Scientist: The target is a DUF1905 domain-containing protein from Microbacterium: MQVEFAADIWRWEARAELWCFVAVPDEISEALHELPGPRAGFGSVPVEVRLAASVWRTSIFPETARGRFVLPLKKAVRQRYGLGVGDRVTVSIETVGI

The starting design is an 85-residue minibinder: QLEEFERFLGSERYKDFSVDEFVDVAIVYFAMFAKSASNRELRRYERELRRLERKYQRLKDKSDATFRRFREEVKRIARRFYAEQ

Structure prediction before any mutation:
Amino acid sequence: MQVEFAADIWRWEARAELWCFVAVPDEISEALHELPGPRAGFGSVPVEVRLAASVWRTSIFPETARGRFVLPLKKAVRQRYGLGVGDRVTVSIETVGI
Amino acid sequence: QLEEFERFLGSERYKDFSVDEFVDVAIVYFAMFAKSASNRELRRYERELRRLERKYQRLKDKSDATFRRFREEVKRIARRFYAEQ
């Protein structure tokens, strides 16, 4: 499954400043919950992410058992493009290891 | 909870991740799911995993066996920090 979406960057205030996230839109999150095959623990889904010229791998994590997924944006990518909280980005994700 | 974390760390779905990609996921996973851990504990966990990351990035041997050893070391660190919960 490969999808592209735009989302706003936010930061998890309760934890260290290491990560910012974007939320996977509800319709895409619902489709992700319906994918066949084993999960990689805690309902997580390994993905390849594309943002601008950067491609990397990470996992998306459901906020609740059947809730929306969140995608961590690693610091190196944020620094490369000068991205911060409140910025809107377009990302492409593709499920891997299926 | 520990069983879910071990399932995550041992999943074959991560077999093609680089050392830095796997460390990033392991840190985020702890931050999200070890809710009783303090921010100080999270920063200590991160420092230990980043040290391990640098160790394995310097190695010339990039074999699957070396990556499996790295993942076992990540698992040992994670078990220690989960035991403190």

How does it sit?

Colleague: Its second helix lies across target W19, F21, T58 and F61. The first helix meets target F42, the loop between them covers target P46 and R57, and the third helix begins beside target R15. These complexes are modeled, and every binding outcome is a prediction rather than a measurement.

Scientist: Binder F17 rests on target P46, R57 and T58, while S38 grazes target R15. Would binding be better or worse after F17S/S38E?

Colleague: Far worse, by prediction. Neither new residue keeps a steady contact, and target R57 loses its hydrogen bond to binder D16 and salt bridge to binder E21. Removing the ring may unseat the loop, though the replacements aren't separated.

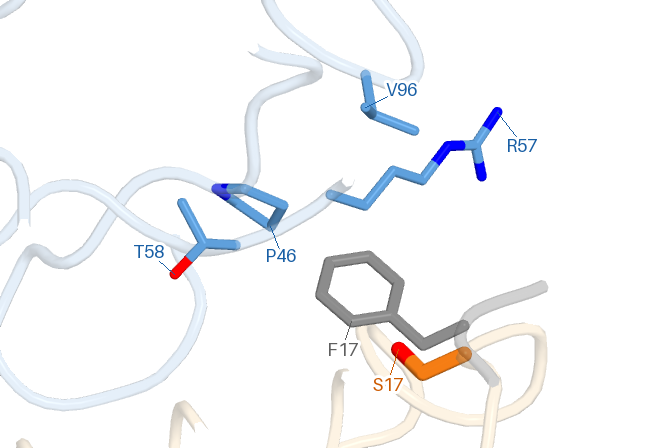
F17S is shown with the old side chain gray, the new one orange, and target P46, R57, T58 and V96 blue. Dashes in these pictures mark polar contacts in a single prediction; the text goes by what most predictions agree on, which may be fewer bonds.

Scientist: Binder R13 hydrogen-bonds to the target backbone at P38 and V96, and F33 touches target F42 and F61. Is R13T/F33M a stronger binder than the baseline?

Colleague: No, it is predicted to be weaker. T13 touches only target P46, and M33 only target F42. Threonine's shorter reach or the missing aromatic ring could be responsible.

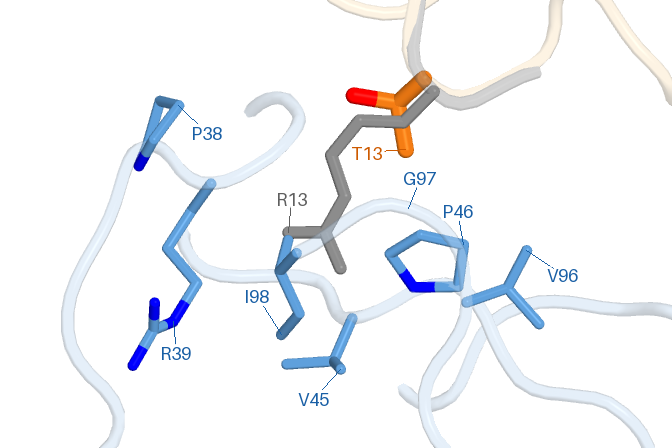
R13T is shown with target P38, P46, V96 and G97.

Scientist: Binder E4 hydrogen-bonds to target F42's backbone, and E21 forms a salt bridge with target R57. Does binding survive E4W/E21T intact?

Colleague: No, modeled binding weakens greatly. Both interactions disappear, although W4 lies against target G41 and F42, and T21 still bonds to R57's backbone. The contacts don't reveal which replacement does the damage.

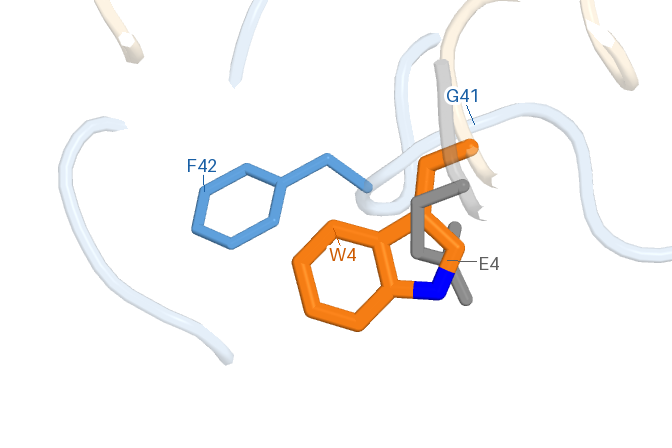
E4W appears beside target G41 and F42.

Scientist: In helix two, Y29 touches target F42 and F61, and A31's backbone bonds to target R15. With Y29A/A31L, does the binder hold on any differently?

Colleague: Yes, it is predicted to hold better, and this becomes the baseline. A29 keeps both partners, L31 adds packing against target W12, R15 and F21, and binder F8 reaches target A40, G41 and F42. A closer hydrophobic fit is plausible, but neither replacement can take sole credit.

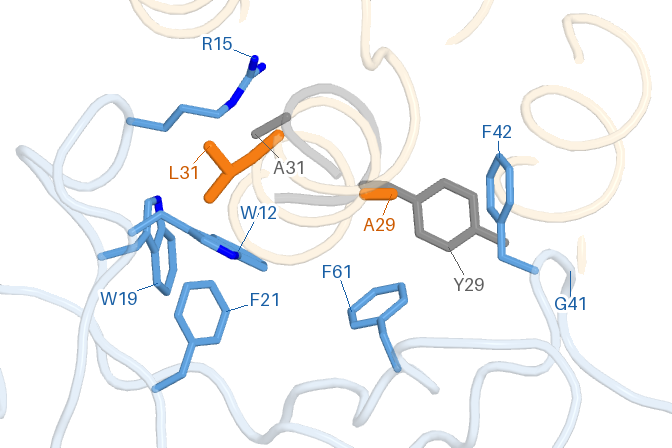
Y29A/A31L is shown with target W12, R15, F21, F42 and F61.

Scientist: Beside that leucine, binder M32 contacts target W12, F61 and V70. Is L31A/M32R going to bind worse?

Colleague: No, about equally in the predictions, so the baseline stays. A31 still touches target W12, and R32 lies along target W12, F21 and F61. Arginine's long hydrocarbon stem may offset the lost leucine.

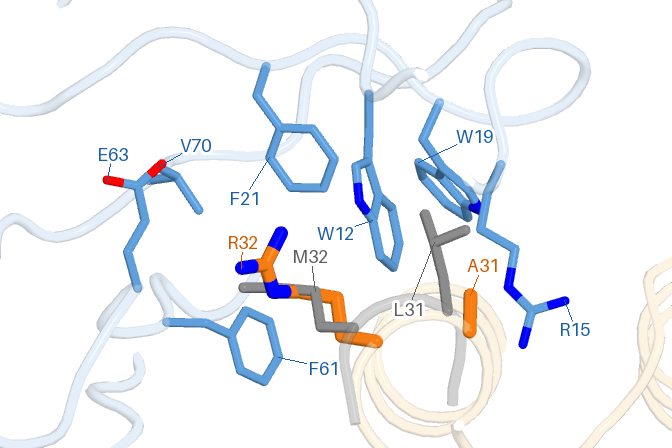
L31A/M32R is shown with target W12, R15, F21 and F61.

Scientist: Binder R43, in helix three, forms a salt bridge with target E17. Does R43D bind more tightly or more loosely than the baseline?

Colleague: Neither; computed binding is similar. D43 puts a like charge near target E17, and binder D24 loses its salt bridge to target K74. Water may screen these charges.

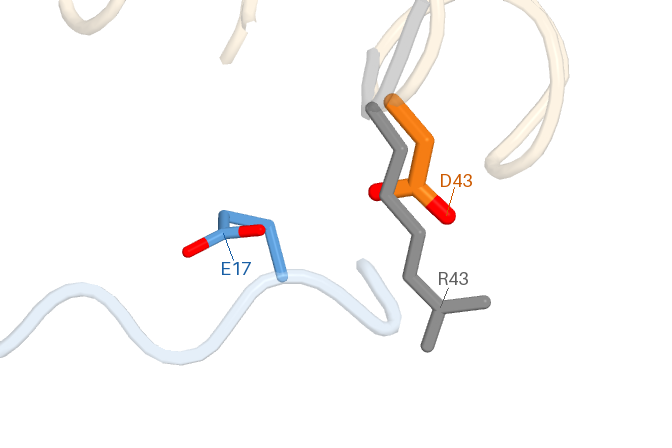
R43D appears beside target E17.

Scientist: Would binding be better or worse after F17M, replacing the ring against target P46, R57 and T58?

Colleague: Worse, the predictions say. M17 keeps target R57 and T58 but misses P46, and binder D16 loses its bond to R57. A flexible hydrophobic chain apparently cannot substitute for the flat ring.

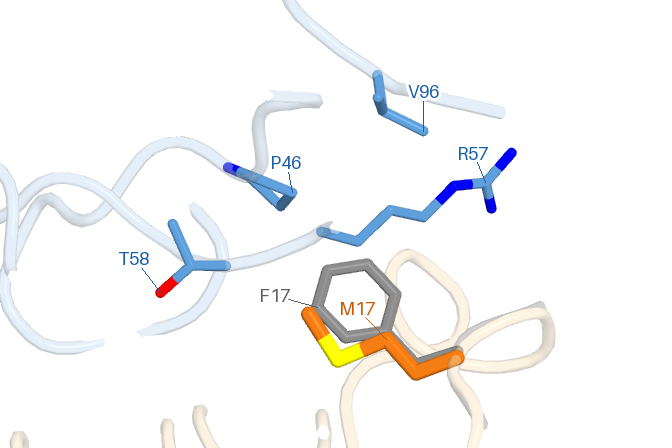
F17M is shown with target P46, R57 and T58.

Scientist: Binder E4 both touches target F42 and bonds to its backbone. Is E4I a stronger binder than the baseline?

Colleague: No, it is predicted to be equivalent. I4 retains the packing without the hydrogen bond, suggesting that bond is dispensable.

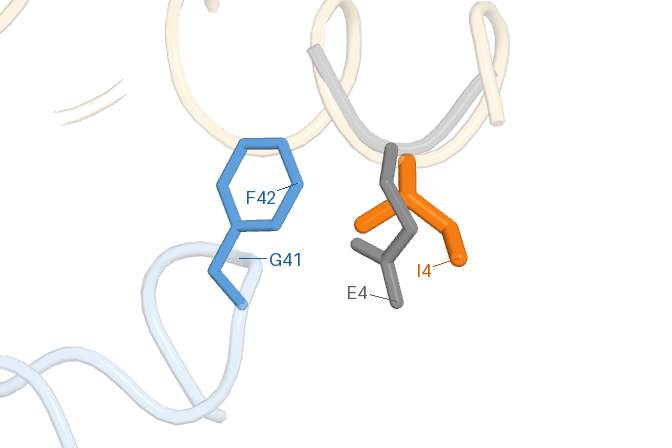
E4I appears beside target G41 and F42.

Scientist: Binder N39, starting helix three, hydrogen-bonds to target A14's backbone. Does binding survive N39E intact?

Colleague: Yes, intact as modeled. E39 loses the bond and only brushes target R15 and A16, so this edge probably contributes little.

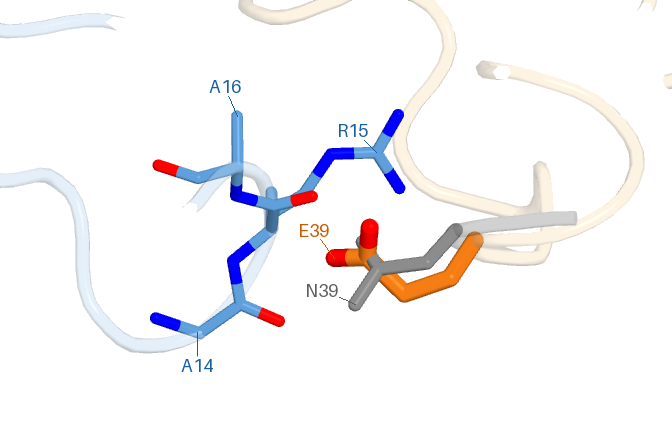
N39E is shown with target A14, R15 and A16.

Scientist: Binder F5, in helix one, leans on target F42. If we swap in F5L, does the hold change?

Colleague: Yes, the predicted hold improves, and F5L joins the baseline. L5 still meets target F42, while binder R7, L42 and Y82 gain contacts with target G41, A16 and F42, respectively. The smaller side chain may let the helices settle closer.

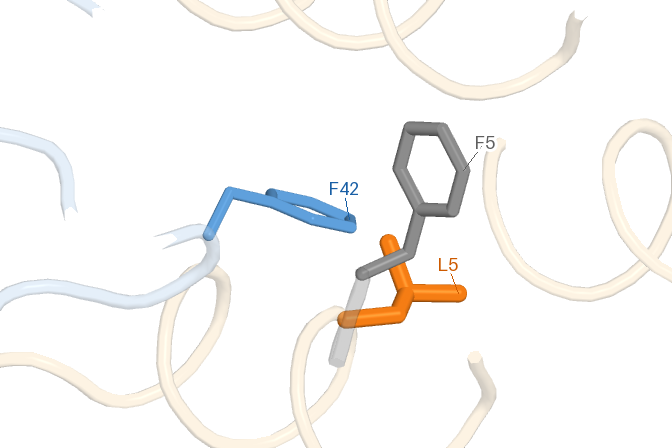
F5L appears beside target F42.

Scientist: Binder F8 touches target G41 and F42, and binder L42 touches target A16. Is F8L/L42F going to bind worse?

Colleague: No, about equally, by prediction. L8 adds target A40 and F61, and the binder's new F42 adds target W19. Those extra contacts bring no evident gain, so the baseline stays.

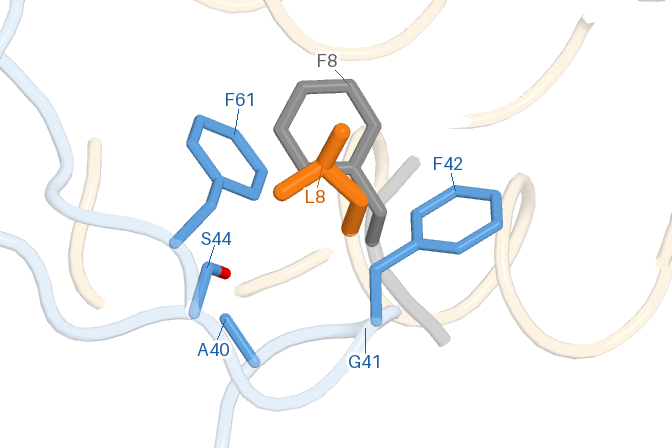
F8L is shown with target A40, G41, F42 and F61.

Scientist: Binder R13 bonds to target P38 and V96, and F17 covers target P46, R57 and T58. Does R13I/F17Y bind more tightly or more loosely?

Colleague: More loosely, as computed. I13 touches target P46 and V96, but its side chain cannot hydrogen-bond. Y17 bonds to target T58's backbone and leaves P46. Either change could loosen the loop.

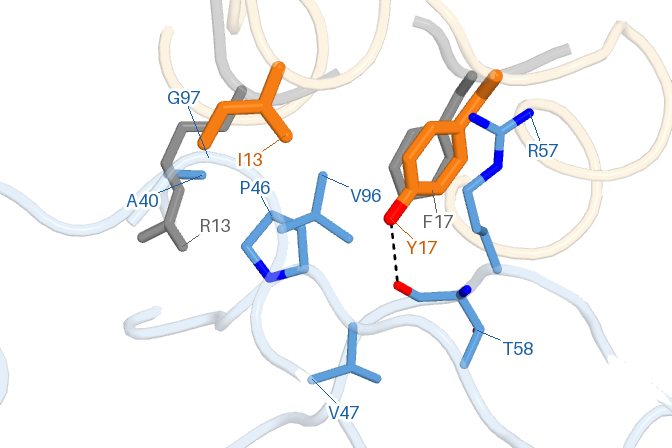
R13I/F17Y is shown with target P46, R57, T58 and V96.

Scientist: Would binding be better or worse after N39D, replacing the amide bonded to target A14?

Colleague: Neither; it is expected to be similar. D39 merely skims target A14, R15 and E17, again suggesting the bond is optional.

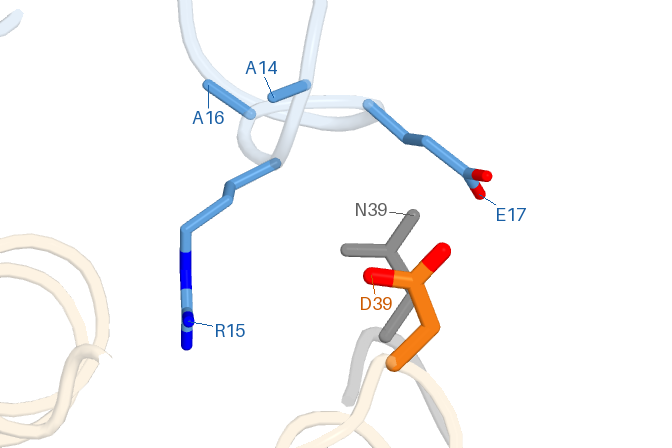
N39D is shown with target A14, R15, A16 and E17.

Scientist: Binder M32 sits against target W12, F61 and V70. Is M32L stronger than the baseline?

Colleague: No, equivalent in the predictions. L32 trades target V70 for F21. This aromatic patch seems to accept various side chains with enough hydrocarbon surface.

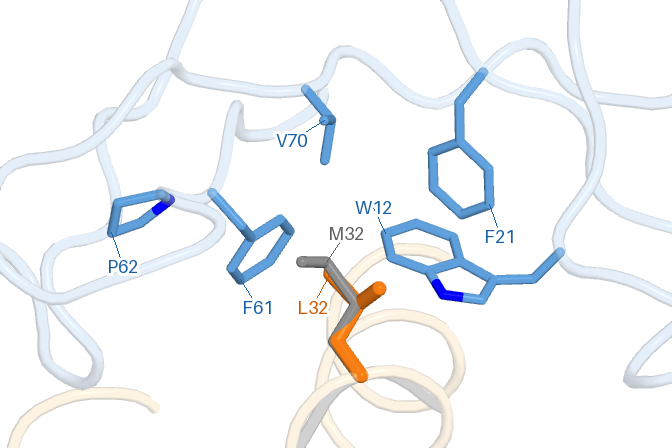
M32L is shown with target W12, F21, F61 and V70.

Scientist: Does binding survive F17D, which replaces the ring on target P46, R57 and T58 with an acid?

Colleague: No, predicted binding weakens. D17 touches only target R57, without a salt bridge, and binder R13, Y14 and D16 each lose contact with part of the target. A nearby opposite charge seemingly cannot repay the lost packing.

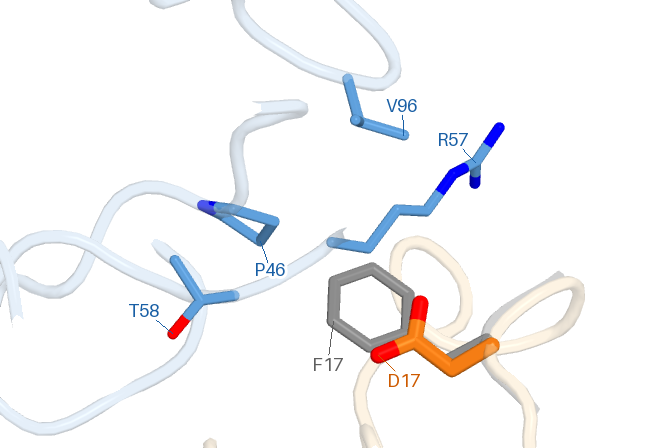
F17D is shown with target P46, R57 and T58.

Scientist: Binder E21 bonds to target R57's backbone, and R50 grazes target W19. Does E21S/R50L hold on any differently?

Colleague: Not really; the modeled hold is the same. S21 preserves that bond, while L50 makes no lasting contact. A small polar residue may suffice at 21 in this baseline, which already lacks the E21 salt bridge.

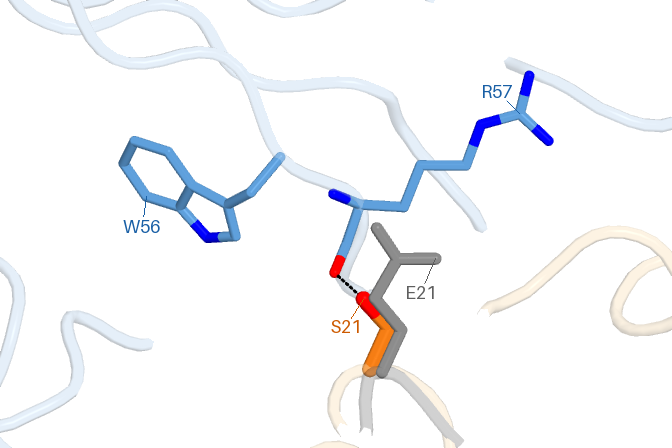
E21S appears beside target W56 and R57.

Scientist: Binder F17 lies on target P46, R57 and T58, while D24 touches target W19 and pairs with target K74. Is F17E/D24V going to bind worse?

Colleague: Yes, far worse, by prediction. The new glutamate touches only target R57, and V24 meets target W19 and K74 without the salt bridge. Other variants lose that bridge harmlessly, so the missing ring is the likelier cause, though V24 may contribute.

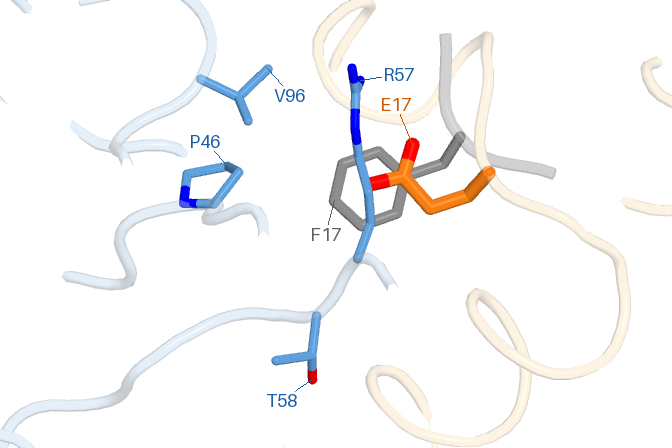
F17E is shown with target P46, R57 and T58.

Scientist: Which design comes out best?

Colleague: The one carrying F5L/Y29A/A31L, with a confidently modeled interface and far better predicted binding than the start: QLEELERFLGSERYKDFSVDEFVDVAIVAFLMFAKSASNRELRRYERELRRLERKYQRLKDKSDATFRRFREEVKRIARRFYAEQ

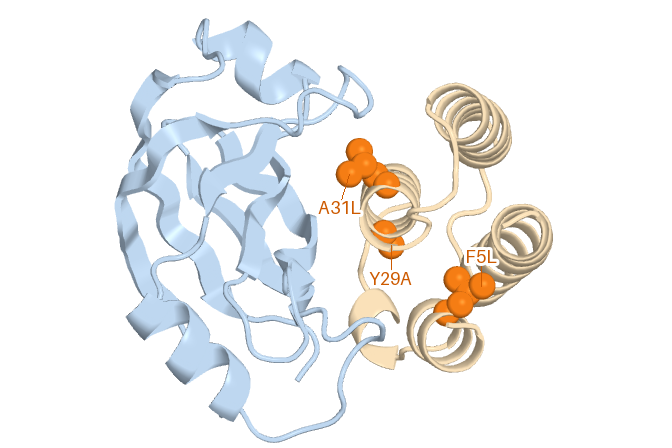
The final complex shows the target pale blue, the binder pale orange, and the F5L/Y29A/A31L side chains as orange spheres.

Scientist: What does this target want from a binder?

Colleague: The predictions favor phenylalanine at binder 17, spanning target P46, R57 and T58; every variant replacing it loses that position's P46 contact and fares worse. They also favor keeping binder R13 to reach the target backbone, although that evidence comes from paired replacements.

Along helix two, the favored design presents hydrophobic V28, L31, M32 and F33 to the target's aromatic residues, with a small alanine at 29. Against target F42, leucine is preferred to phenylalanine at binder 5.

Binder positions 32, 39 and 43 tolerate the replacements tried, as does 4 with isoleucine. The predictions argue against E4W/E21T together, and against trading the loop's aromatic packing for a small, flexible or acidic side chain.